# Substitutions in a minibinder against archaeal ribosomal protein eL20

The target is the archaeal large ribosomal subunit protein eL20.

Target sequence: MNAYRAVGALKTGKFSWQKFSLELAADDEAQVTEQVYSNLGSRHKLKRQQIRIDEITLLDKDSITDITVQYLVGGAQ

Starting binder sequence: SLDAVENAAYNALYNGEDALEEETDEDLRSILRDIIKYSHGYLRDKKHRRRYARELRKARDRLRPYARGSEEALYIYKNLTIVVNN

This is the structural model for those sequences.
């Protein structure tokens, strides 16, 4: 299980996009993509084409800022 | 702020991609391809942002005549103005 940062934008209006940045724990980039769509789609009631993922970056342990992601990657505290 | 400029670049990029998918005017398609390419470069290659912004300014100026007749082109134009003036 690895830590990733996913960056992109989600549609907020007819032509309006809002940048997002998420930290996620996943086994690979395919799982990151699924989690991004599930998280943002559920929260914002968006279809897949209304969520655009620009970049997925593998994070070193020292780069993780989300406490849930730190726990999932590094084990229980 | 940097977040506002990057948000504007995403708006230019993703609206540009959506516009290109439906556009048949070859002059406008050429403009949109430049907007997509250089907006993406602006976001991903921070070392060369000044160069990408110069190219985006050229593409924005070429887009201006289309902004009078298209809400979508006007929105792309406005977002590019935020990017190139920062």
């Amino acid at each position: 299980m690895n830590a990733y940062r996913a960056v992109g934008a989600l549609k907020t209006g007819k032509f309006s996009w809002q940048k997002f940045s998420l930290e996620l724990a996943a086994d690979d980039e395919a799982q990151v993509t699924e989690q991004v769509y599930s998280n943002l789609g559920s929260r914002h009631k968006l279809k897949r084409q209304q969520i655009r993922i620009d970049e997925i970056t593998l994070l070193d342990k020292d780069s993780i800022t989300d406490i849930t992601v730190q726990y999932l990657v590094g084990g229980a505290q | 702020s940097l977040d506002a400029v990057e948000n504007a670049a995403y708006n230019a990029l993703y609206n540009g991609e959506d516009a290109l998918e439906e556009e048949t005017d070859e002059d406008l398609r050429s403009i949109l391809r430049d907007i997509i390419k250089y907006s993406h470069g602006y976001l991903r290659d921070k070392k060369h942002r000044r160069r990408y912004a110069r190219e985006l300014r050229k593409a924005r100026d070429r887009l201006r005549p289309y902004a009078r007749g298209s809400e979508e082109a006007l929105y792309i134009y406005k977002n590019l103005t935020i990017v190139v003036n920062n």

All structures and outcomes here are computed predictions, and none comes from an experiment.

## Step 1: H40R

What happens when the binder's His40, in helix 2, becomes arginine?

Result: The substitution is predicted to be neutral, so the starting design remains the template, the best design so far. His40 hydrogen-bonds to target Asp54, whereas arginine only grazes it, and binder Arg44 loses its salt bridge to target Glu55. Neither contact appears essential here.

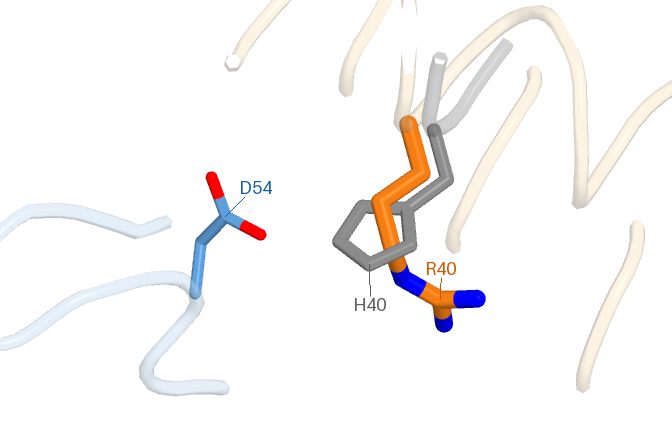
H40R beside target Asp54, with the old side chain in gray, the new one in orange and target residues in blue. These views use one predicted model apiece and draw its polar contacts as dashes; the discussion ignores those that don't recur across predictions.

## Step 2: N7I

How does isoleucine fare in place of Asn7 in the binder's helix 1?

Result: N7I is predicted to be strongly deleterious and is dropped. Asn7 hydrogen-bonds to the backbone of target Trp17 and Lys19, which isoleucine's hydrocarbon side chain cannot do. That loss is the likely cause, although the variant cannot be placed reliably on the target.

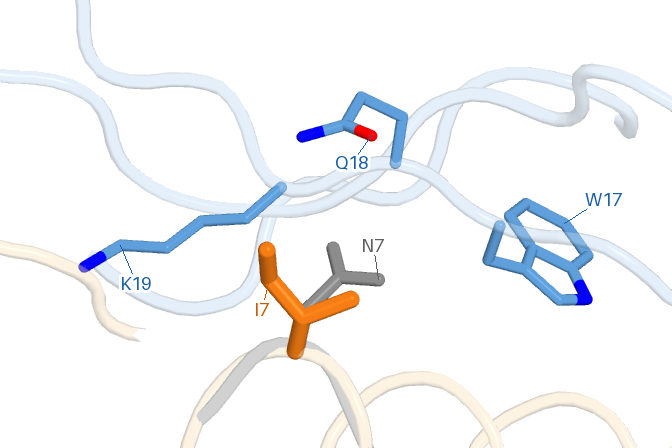
N7I, laid onto the template's pose, with target Trp17, Gln18 and Lys19.

## Step 3: R44M

What if methionine replaces Arg44 in the binder's helix 2?

Result: The prediction is strongly deleterious, and Arg44 stays. Arginine forms salt bridges with target Asp54 and Glu55, hydrogen-bonds to the Asp54 backbone and rests against Glu55. With methionine, the binding arrangement is uncertain. A long but uncharged side chain seems insufficient for this acidic patch.

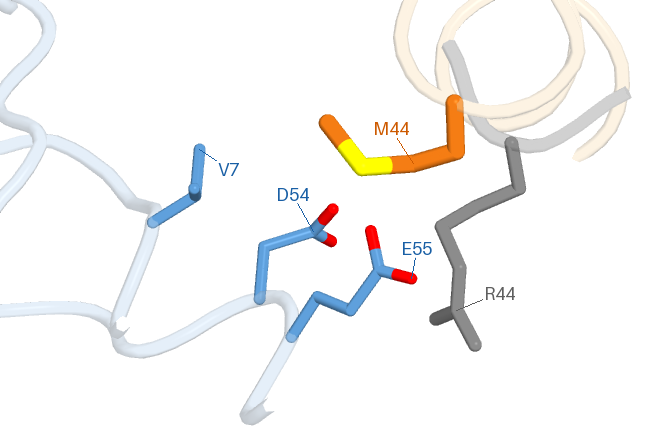
R44M with target Val7, Asp54 and Glu55.

## Step 4: Y10F

What follows from changing binder Tyr10, in helix 1, to phenylalanine?

Result: Y10F is predicted to be strongly deleterious, leaving the template unchanged. Tyr10 lies across target Val7, Gly8, Ala9, Lys19 and Asp54, and hydrogen-bonds to Asp54. Phenylalanine lacks only the hydroxyl, which suggests that this group matters, but there is no dependable model of the variant complex to show how.

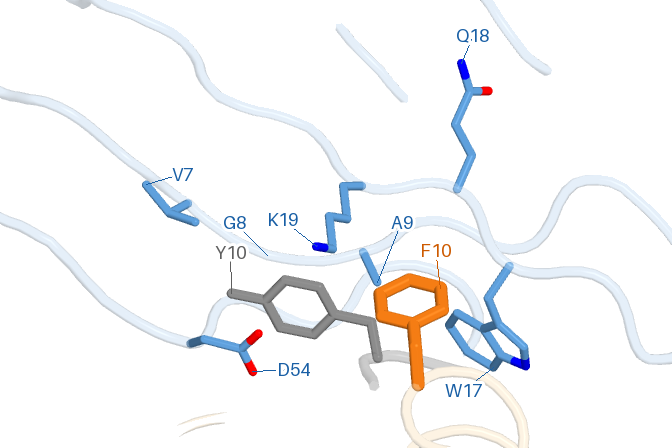
Y10F among target Val7, Gly8, Ala9, Trp17, Gln18, Lys19 and Asp54.

## Step 5: H40M/E71D

How does the binder respond to methionine at position 40 in helix 2 together with aspartate at position 71 in helix 4?

Result: The pair is predicted to be deleterious, and neither is kept. Met40 gives up the hydrogen bond to target Asp54 and finds no lasting contact. The shorter Asp71 still touches target Phe15 but lacks Glu71's salt bridge to target Lys14. Binder Arg44 also loses its packing and salt bridge with target Glu55. The cost cannot be assigned to either substitution alone.

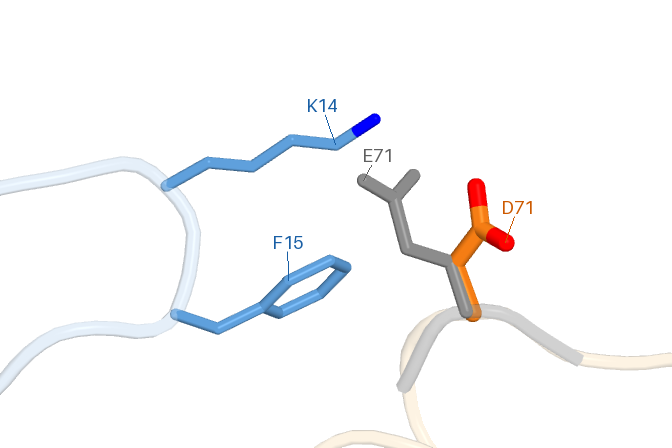
E71D with target Lys14 and Phe15.

## Step 6: E72I

What does isoleucine do in place of Glu72 in the binder's helix 4?

Result: E72I is predicted to be beneficial and enters the template. Both side chains sit against Phe15 in a target loop. The partner is unchanged, but a nonpolar side chain probably suits its aromatic ring better than a charged one does.

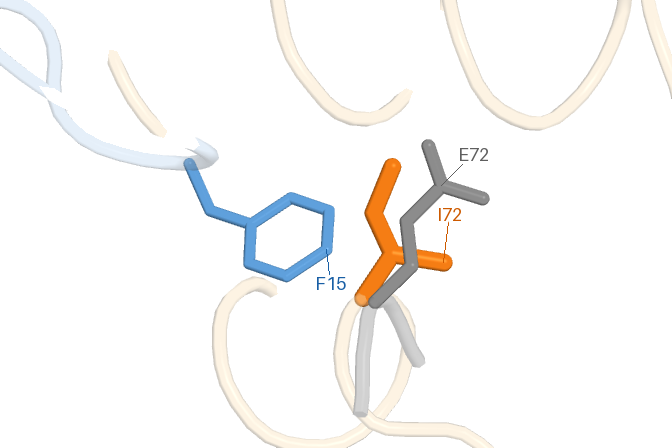
E72I next to target Phe15.

## Step 7: D3E/Y75H

What comes of changing binder Asp3 in helix 1 to glutamate and Tyr75 in helix 4 to histidine?

Result: Together they are predicted to be beneficial, and both are carried forward. Asp3's salt bridge to target Lys19 disappears, with Glu3 making no consistent contact. His75 leans on target Phe15 as tyrosine does, and binder Asn15 gains a hydrogen bond to target Trp17. That bond may help, but the two substitutions' contributions cannot be separated.

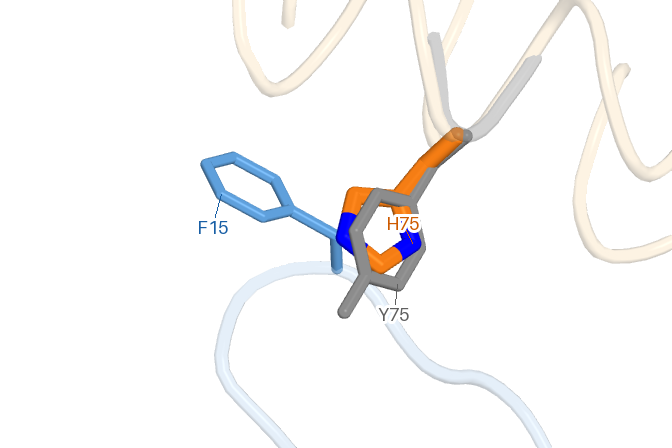
Y75H next to target Phe15.

## Step 8: Y10L

How does leucine compare with the binder's Tyr10?

Result: Leucine is predicted to be deleterious, so tyrosine stays. Leu10 contacts target Ala9, Trp17 and Lys19 but not Gly8 or Asp54. Binder Glu6 loses its salt bridge to target Lys19, and binder Asn7 loses contact with target Gln18 and its bond to the Trp17 backbone. Both Tyr10 replacements lack the hydroxyl that bonds to Asp54, a plausible shared weakness.

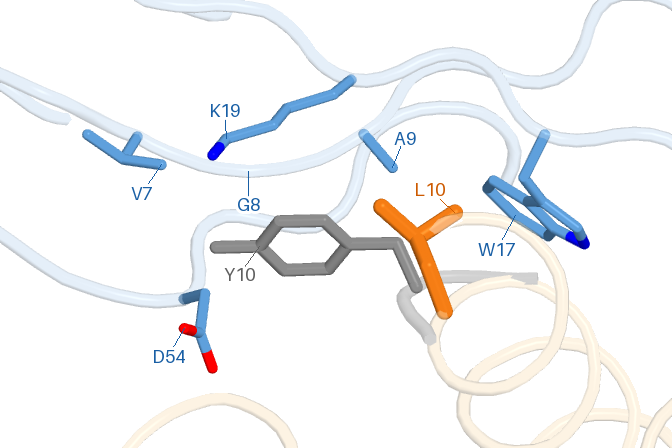
Y10L among target Val7, Gly8, Ala9, Trp17, Lys19 and Asp54.

## Step 9: E17I

What if Glu17, in the binder's helix 1, becomes isoleucine?

Result: A strongly deleterious effect is predicted, and the template stands. The salt bridge to target Arg52 gives way to a glancing contact. Binder Asn7 loses its contacts with target Gln18 and the Trp17 backbone, and binder Tyr10 leaves target Ala9. Removing the charge pair may unsettle helix 1 more widely.

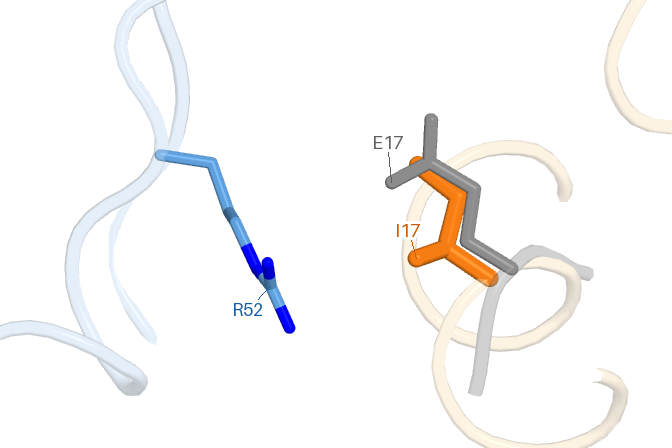
E17I beside target Arg52.

## Step 10: Y14E

What is the effect of glutamate in place of binder Tyr14 in helix 1?

Result: Y14E is predicted to be strongly deleterious and is set aside. Tyr14 nestles against target Ala9, Trp17 and Arg52. Glutamate could in principle pair with Arg52, yet the variant has no trustworthy placement. The site probably needs the ring's broad packing surface.

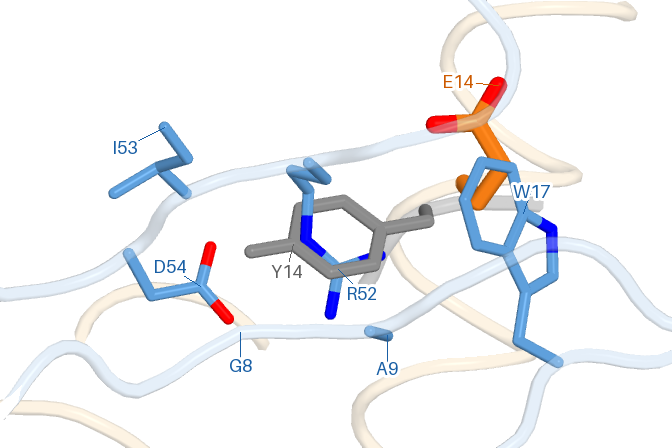
Y14E among target Gly8, Ala9, Trp17, Arg52, Ile53 and Asp54.

## Step 11: R44Y

How does the binder fare with tyrosine replacing Arg44?

Result: The change is predicted to be strongly deleterious and is not adopted. Tyr44 touches target Asp54 and Glu55 and hydrogen-bonds to Asp54, but cannot keep the salt bridge to Glu55. Binder Asn7 also loses its hold on target Trp17, Gln18 and Lys19. As with methionine, the missing positive charge is a likely cause.

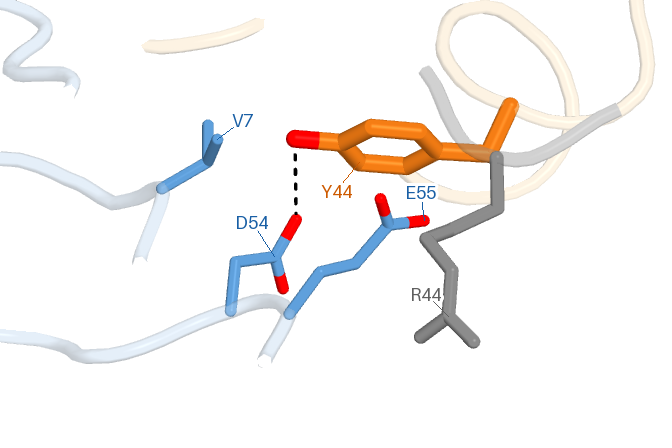
R44Y with target Val7, Asp54 and Glu55.

## Step 12: E17D

What happens when binder Glu17 is shortened to aspartate?

Result: E17D is predicted to be deleterious, so Glu17 remains. The salt bridge to target Arg52 survives and binder Arg44 gains packing against target Asp54, while binder Asn7 parts from target Gln18. The penalty is smaller than with isoleucine, suggesting that both charge and reach count.

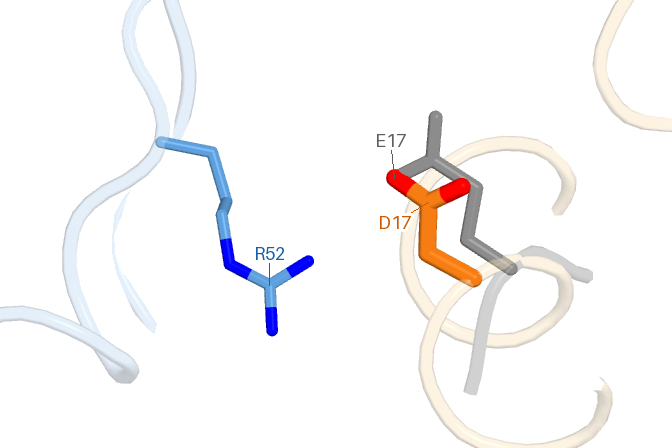
E17D beside target Arg52.

## Step 13: E71Q

What does glutamine change at the binder's Glu71?

Result: The predicted effect is neutral, and the template keeps glutamate. In this template Glu71 simply rests against target Phe15, and Gln71 does likewise. The negative charge therefore seems dispensable here.

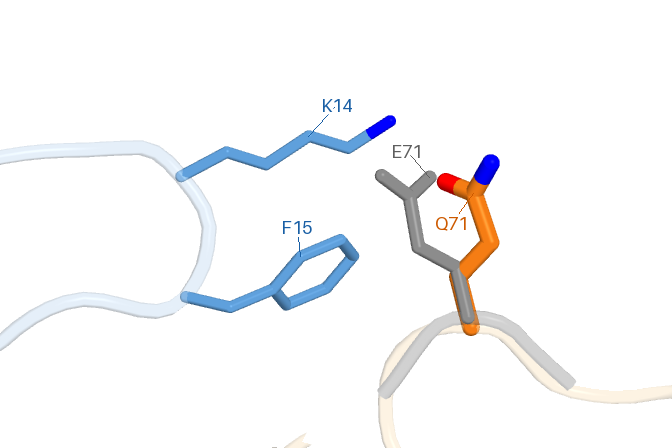
E71Q with target Lys14 and Phe15.

## Step 14: N7S

How does serine perform in place of binder Asn7?

Result: Serine is predicted to be strongly deleterious, and Asn7 is retained. Asparagine bonds to the backbone of target Trp17 and Lys19, and both bonds to and lies against Gln18. Ser7 merely brushes Trp17, and binder Tyr10 loses its hydrogen bond to target Asp54. Taken with N7I, this suggests a need for the amide's length as well as its polarity.

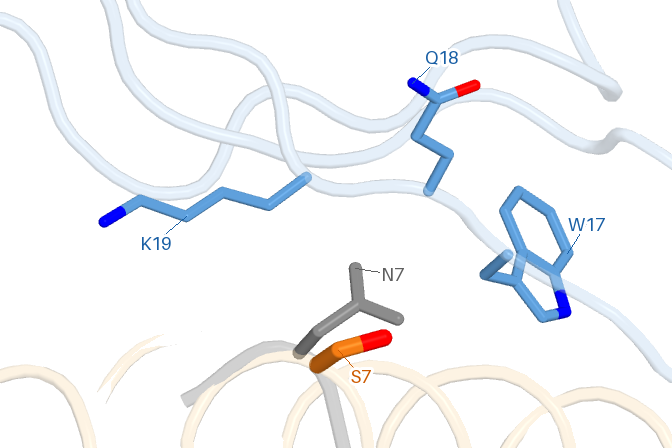
N7S with target Trp17, Gln18 and Lys19.

## Step 15: N11S

What if serine replaces Asn11 in the binder's helix 1?

Result: N11S is predicted to be beneficial and joins the template. Like asparagine, serine touches target Trp17 and hydrogen-bonds to its backbone, while binder Asn7 loses its own bond to that backbone. These contacts do not explain the gain.

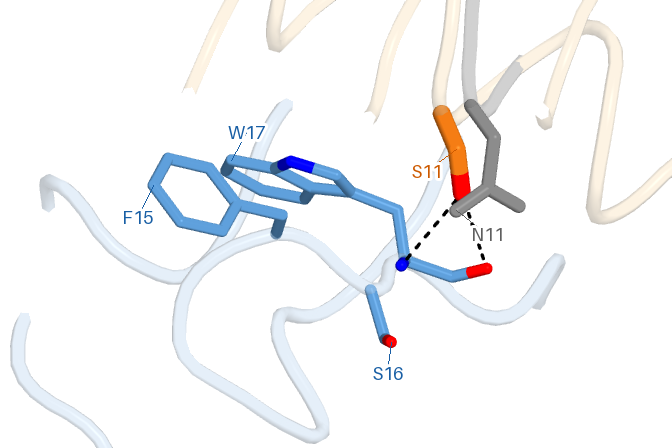
N11S with target Phe15, Ser16 and Trp17.

## Step 16: R44Y

With Ser11 in the template, what does tyrosine do in place of binder Arg44?

Result: It is again predicted to be strongly deleterious, and arginine stays. Tyr44 contacts target Val7, Asp54 and Glu55 and hydrogen-bonds to Asp54, but the salt bridges to Asp54 and Glu55 are gone. Binder Tyr14 gains a bond to Asp54, while binder Tyr10 loses its contacts with Asp54 and target Gly8. Extra packing apparently cannot stand in for the charge.

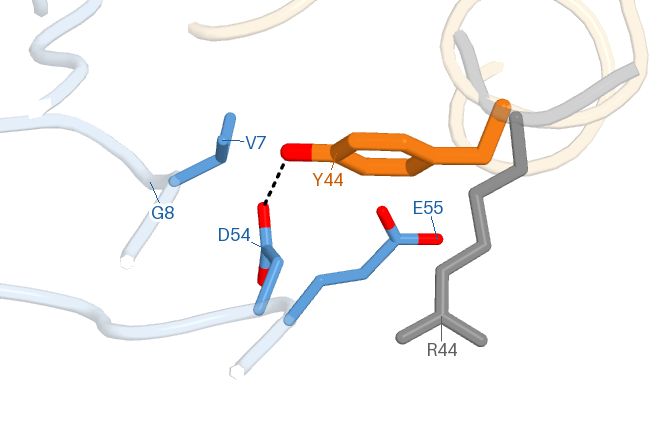
R44Y with target Val7, Gly8, Asp54 and Glu55.

## The design with D3E/N11S/E72I/Y75H

The best design overall is predicted to be far better than the start.

Final binder sequence: SLEAVENAAYSALYNGEDALEEETDEDLRSILRDIIKYSHGYLRDKKHRRRYARELRKARDRLRPYARGSEIALHIYKNLTIVVNN

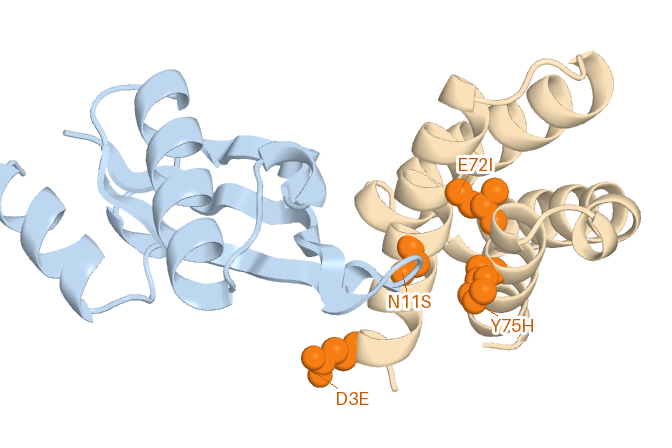
The whole final complex, with the target in pale blue, the binder in pale orange and the side chains of D3E/N11S/E72I/Y75H as orange spheres.

## What does this target want from a binder?

The predictions favor a binder whose helix 1 combines hydrogen bonds with aromatic packing on the target's strands. Binder Asn7 reaches the target backbone at Lys19, Tyr10 covers target Gly8 and Ala9 while bonding to Asp54, and Tyr14 meets target Ala9, Trp17 and Arg52. At binder position 11, serine is preferred to asparagine.

They also favor complementary charges: binder Glu17 opposite target Arg52, and binder Arg44 opposite target Asp54 and Glu55. Near target Phe15, nonpolar isoleucine is preferred to glutamate at binder position 72. The binder's Glu3 and His75 are supported only as a pair, while position 40 tolerates arginine and position 71 glutamine.

The changes to avoid, by these predictions, are removing the binder's amide at position 7, replacing tyrosine at 10 or 14, shortening or neutralizing Glu17, and giving up the positive charge at 44.